# Shaping a minibinder for a gamma-butyrobetaine hydroxylase-like domain

The starting design is a 94-residue minibinder that rests its first and third helices against the target, a gamma-butyrobetaine hydroxylase-like N-terminal domain-containing protein from Betaproteobacteria.

Target: MPNDFAPAEIRQLPASGALEIKWNDGLVSHLKDAELRRACRCTTCRQLTDKMLPIPCPEAISILSIVPVGSYAIQISFNDGHDRGIFPWEYLRQLGGGK

Starting design: KFKKKFKGSSGYMTLSEYRQAIAEFIEEVVEGVKSKDEFKKEVFEYMKEGLDEFRKNNPDESESPITEKDFYELQDWHIDDAEQYYDWKKEQNQ

Helix 1 lies along target residues Val69 to Tyr72. Helix 3 crosses target Ile86 and Pro88 and forms salt bridges with target Arg41, Arg46 and Arg84. All structures here are models, and the binding effects estimated from them have not been tested experimentally. Replacements always refer to the binder.

## 1. What does I26S do?

It leaves predicted binding about the same. Binder Ile26, in helix 1, only grazes target Tyr72, and serine makes no lasting contact. Binder Asp81 loses its hydrogen bond to that tyrosine at no apparent cost. The starting design remains the current lead.

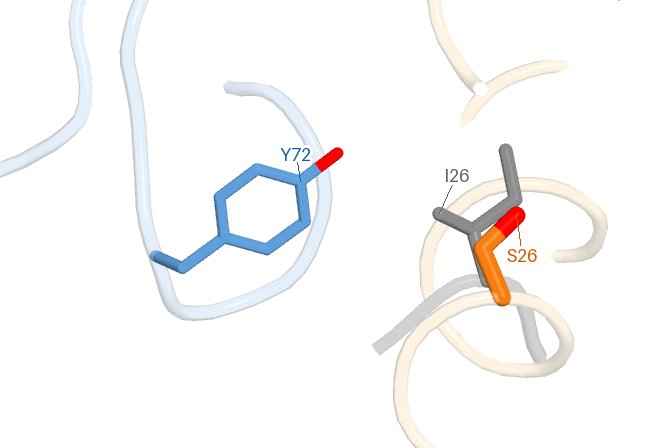
I26S beside target Tyr72, with the old side chain gray, the new one orange and target residues blue. The close-ups each come from a single predicted structure, whose polar contacts are dashed; the text follows the consensus of the predictions, so the two can differ.

## 2. How does A23V/E27Y/E91G fare?

It underperforms the current lead in silico and has no reliable docked arrangement. Originally, binder Ala23 touches target Val69, binder Glu27 engages target Ser71 and Tyr72, and binder Glu91 pairs with target Arg41 and Arg46. Crowding along helix 1 or glycine's inability to form salt bridges could be responsible.

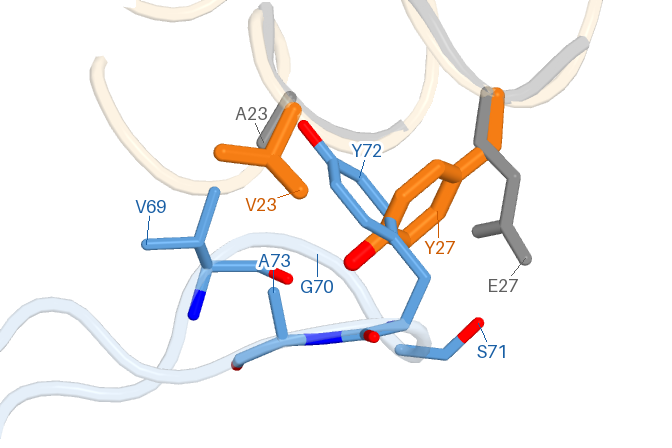
A23V and E27Y, laid onto the earlier design's pose, near target Val69 to Ala73.

## 3. What happens with W88F?

This design is predicted to bind far more tightly and becomes the current lead. In helix 3, Phe88 keeps tryptophan's contacts with target Pro88, Glu90 and Tyr91, while trading target Gln94 for Arg41. Binder Ala23 gains a backbone hydrogen bond to target Tyr72, and binder Asp81 loses its bond there. The smaller ring may let the helices seat better.

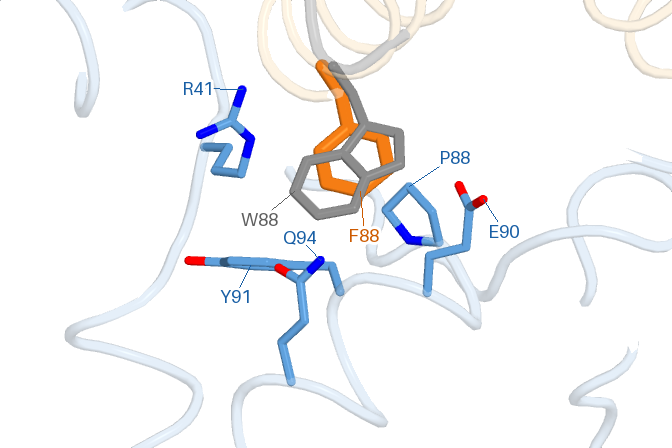
W88F among target Arg41, Pro88, Glu90, Tyr91 and Gln94.

## 4. What is the effect of I26Q?

It is computed to be strongly unfavorable and is dropped. Like isoleucine, glutamine merely brushes target Tyr72, so its own contacts do not explain the result. Elsewhere, binder Ala23 loses its backbone bond, and binder Trp77 and Tyr85 lose packing on target Asp83 and Pro88, respectively. New hydrogen bonds to target Ser71 and Glu90 apparently do not compensate.

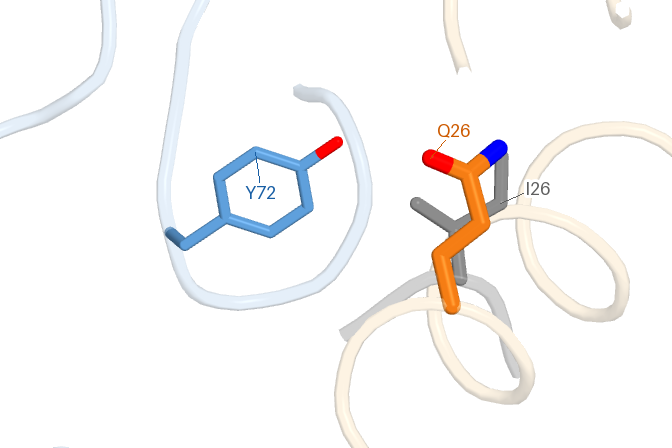
I26Q next to target Tyr72.

## 5. How does D80Y compare?

It scores far below the current lead, and its placement on the target becomes uncertain. Binder Asp80, in helix 3, hydrogen-bonds to target Thr43 and forms a salt bridge with target Arg84. Tyrosine removes the charge and adds a bulky ring, probably a poor match for this polar spot.

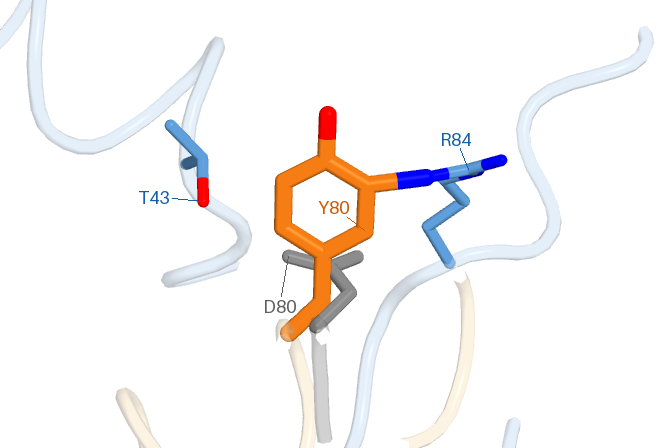
D80Y with target Thr43 and Arg84.

## 6. What comes of A23R/E91D?

The pair is predicted to diminish binding sharply, and no dependable pose emerges. Arginine may be too large where binder Ala23 meets target Val69 and Tyr72. Aspartate keeps the charge of binder Glu91 but may fall short of target Arg41 and Arg46. Either could account for the loss.

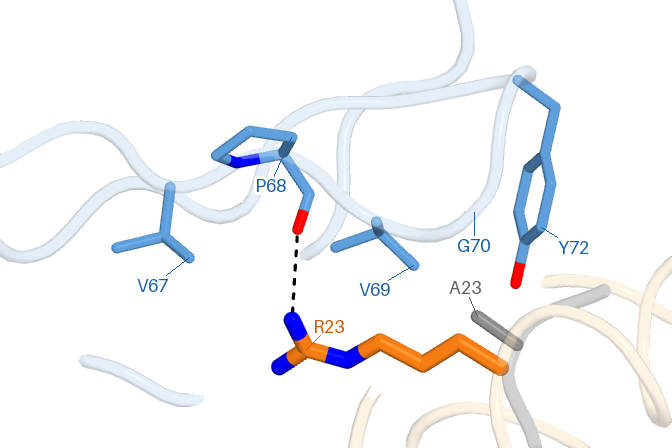
A23R near target Val67, Pro68, Val69, Gly70 and Tyr72.

## 7. Does D87E make a difference?

Predicted binding is essentially unchanged, and the current lead stays. Binder Asp87, in helix 3, forms a salt bridge with target Arg46, whereas the longer glutamate only skims target Arg41. Binder Phe88 also loses contact with Arg41. That salt bridge seems dispensable, perhaps because binder Glu91 also pairs with Arg46.

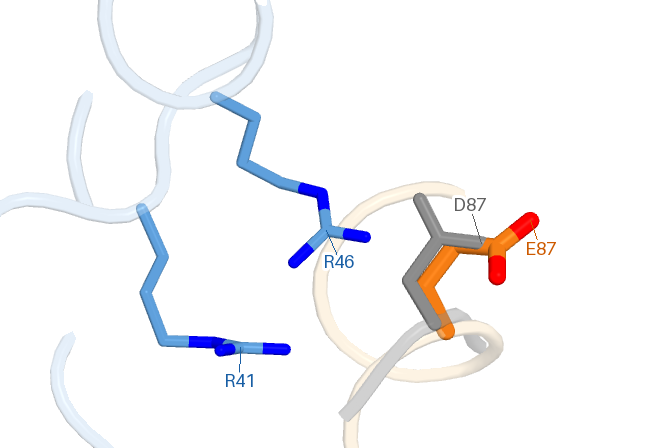
D87E alongside target Arg41 and Arg46.

## 8. Where does E27K/D81A land?

It outperforms the current lead in silico and takes its place. Binder Lys27 lies against target Tyr72, and binder Ala81 against target Ile86, as their predecessors did. Binder Glu24 now touches target Gly70 and hydrogen-bonds to target Ser71, while binder Trp77 loses contact with target Asp83 and Arg84. Removing a charge beside the hydrophobic Ile86 plausibly helps, though neither replacement is tested alone.

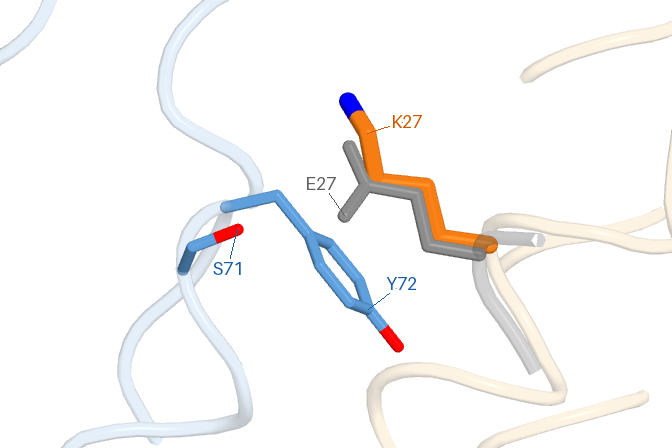
E27K by target Ser71 and Tyr72.

## 9. What does P65K/F71L/W77F bring?

It is predicted to boost binding and becomes the current lead. Binder positions 65, in a loop, and 71, in helix 3, stay clear of the target. Phe77 retains tryptophan's packing on target Gln75 and Ile86 and adds target Val69 and Arg84. Binder Gln84 picks up target Gly85, while binder Gln20 loses its hydrogen bond to target Gly70. A better-fitting ring is a likely reason, but the other replacements may contribute.

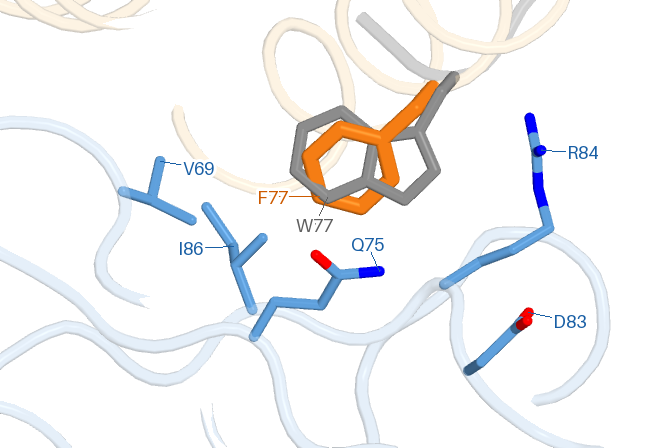
W77F among target Val69, Gln75, Asp83, Arg84 and Ile86.

## 10. How does S9K/A23L perform?

It is predicted to bind more weakly and is not kept. Binder position 9, in a loop, has no stable target contact either way. Leu23 keeps alanine's contacts with target Val69 and Tyr72, but binder Gln20 switches from packing on target Gly70 to backbone bonds with Pro68 and Gly70. In helix 3, Asp76 loses its backbone bond to target Arg84, and Phe77 leaves target Ile86.

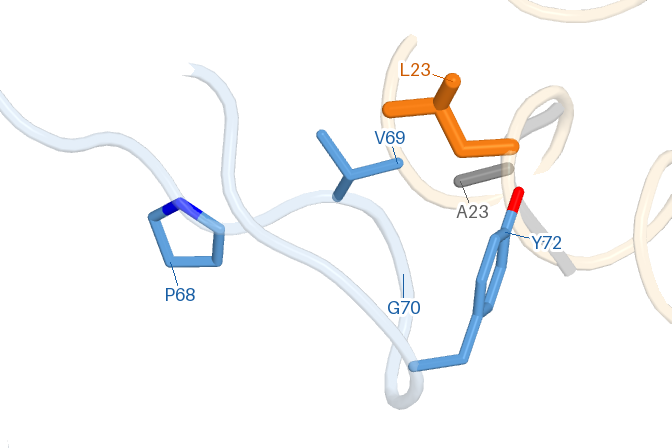
A23L near target Pro68, Val69, Gly70 and Tyr72.

## 11. What about A23L/E68D?

This pair scores below the current lead. Binder position 68, in helix 3, is off the interface, and Leu23 preserves alanine's contacts. Binder Glu83 gains a hydrogen bond to target Thr43, but binder Asp80 and Gln84 lose packing on target Arg84 and Gly85, respectively. Leucine's bulk may nudge the whole binder.

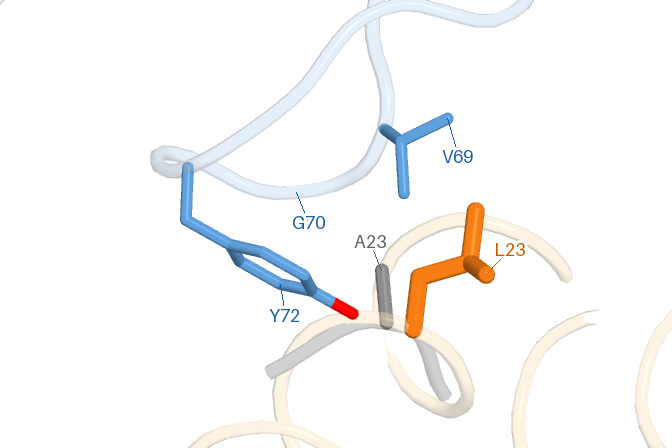
A23L with target Val69, Gly70 and Tyr72.

## 12. What follows from K1R/A23L/Y72K?

The combination is computed to be unfavorable and is set aside. Binder positions 1 and 72 have no sustained target contact before or after. Leu23 holds alanine's partners, yet binder Asp76 loses both its backbone bond and its salt bridge to target Arg84.

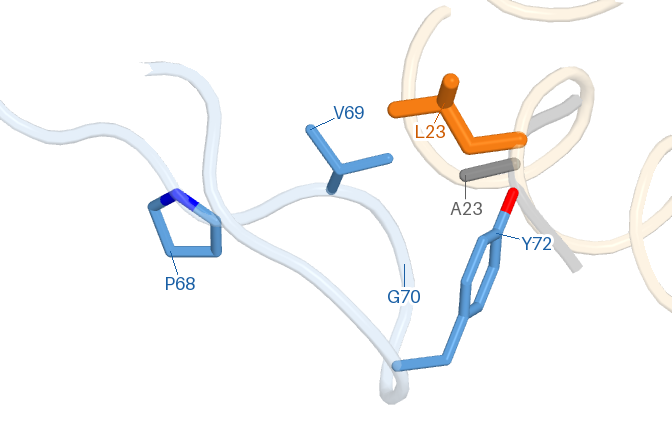
A23L beside target Pro68, Val69, Gly70 and Tyr72.

## 13. How does A23L/V33P/E68D turn out?

It underperforms the current lead in silico. Binder Pro33, in a loop, and Asp68 sit away from the target, like the residues they replace. Leu23 still meets target Val69 and Tyr72, and the same packing is lost as in design 11, so proline makes no evident repair.

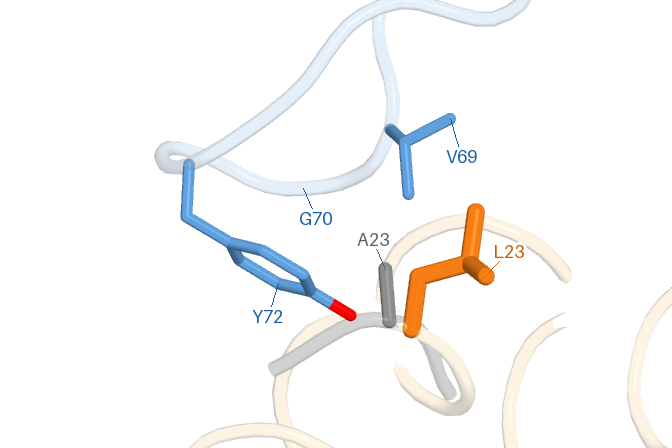
A23L facing target Val69, Gly70 and Tyr72.

## 14. What results from A23L/F54L?

Binding is predicted to be weaker, so the current lead stands. Binder position 54, in helix 2, stays off the target. Leu23 keeps alanine's contacts, while binder Asp76 loses its backbone bond to target Arg84 and binder Phe77 its packing there.

In every Leu23 design, binder Gln20 trades packing on target Gly70 for a hydrogen bond, and some contact with target Arg84 disappears. This points to leucine as the shared cause, although it is never tried alone.

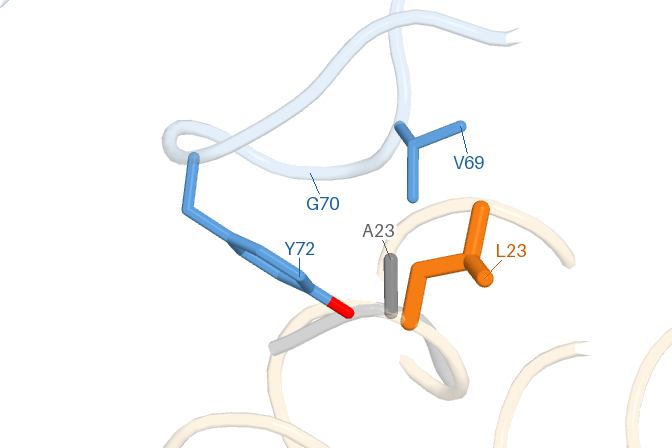
A23L close to target Val69, Gly70 and Tyr72.

## 15. What changes with K27A/D37K/Q75F?

It scores about level with the current lead and is not adopted. Binder Ala27 touches target Tyr72 just as lysine does, and binder positions 37 and 75 remain outside the interface. Lysine's length and charge therefore seem unnecessary here.

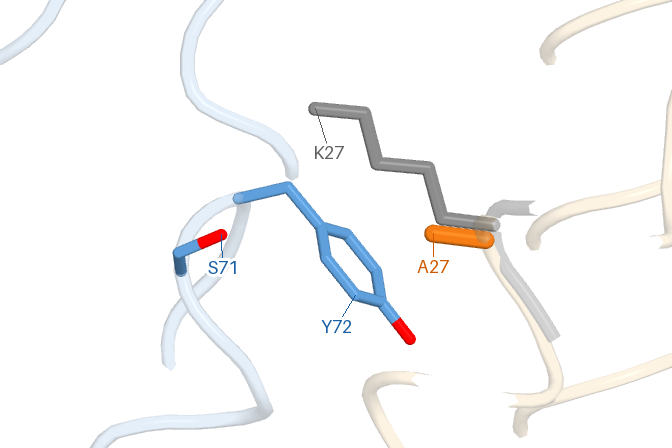
K27A next to target Ser71 and Tyr72.

## 16. How does F77Y/D80S/Q84L measure up?

It is predicted to bind much more weakly, with no trustworthy pose. Tyrosine adds a hydroxyl where binder Phe77 nestles against target Val69 and Ile86. Serine cannot reproduce binder Asp80's salt bridge to target Arg84. Leucine's side chain cannot hydrogen-bond to the backbone of target Arg84 and Ile86 as binder Gln84 does. The individual costs cannot be separated.

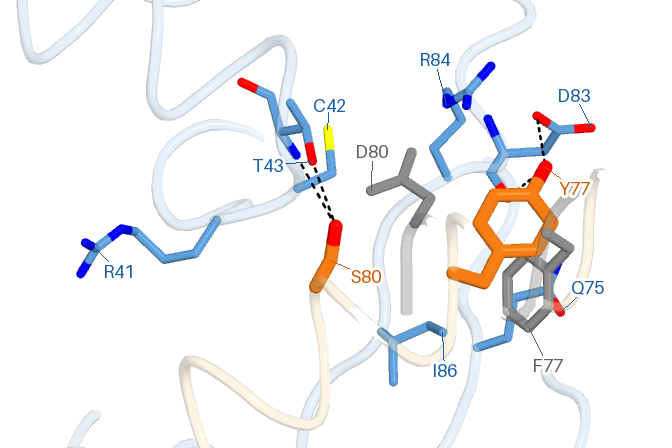
F77Y and D80S near target Arg41, Cys42, Thr43, Gln75, Asp83, Arg84 and Ile86.

## Which design is best overall?

Design 9, carrying E27K/P65K/F71L/W77F/D81A/W88F, scores far above the start in silico and has a confidently modeled interface.

Final design: KFKKKFKGSSGYMTLSEYRQAIAEFIKEVVEGVKSKDEFKKEVFEYMKEGLDEFRKNNPDESESKITEKDLYELQDFHIDAAEQYYDFKKEQNQ

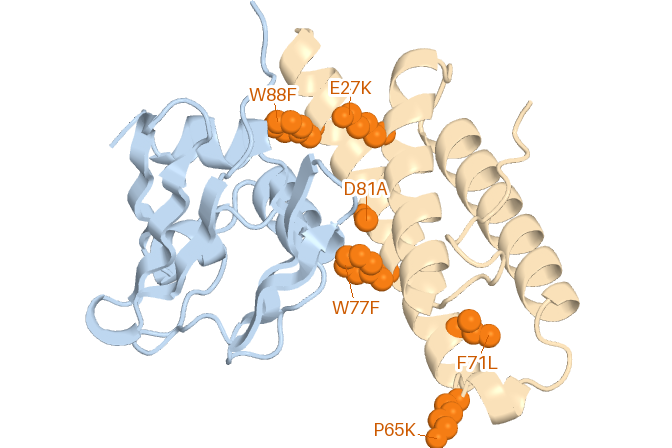
The final complex, with the target pale blue, the binder pale orange and side chains that differ from the start as orange spheres.

## What does this target want from a binder?

On helix 3, the predictions favor phenylalanine over tryptophan at binder position 88, against target Pro88 and Tyr91. The best design also places Phe77 and a small, uncharged Ala81 against target Ile86, though both arrive with other replacements. Binder Tyr85 covers target Tyr72 and Pro88.

Around this packing, the models favor keeping the binder's polar contacts: Asp76 and Asp80 for target Arg84, Glu91 for target Arg41 and Arg46, and Gln84 for the target backbone. Binder position 87 accepts either acidic residue.

On helix 1, they favor a small Ala23 against target Val69, with binder Glu24 bonding to target Ser71 and either lysine or alanine at binder position 27. The predictions argue against larger side chains at binder position 23, glutamine at 26 and tyrosine at 80, and for caution in changing Gln84 or Glu91.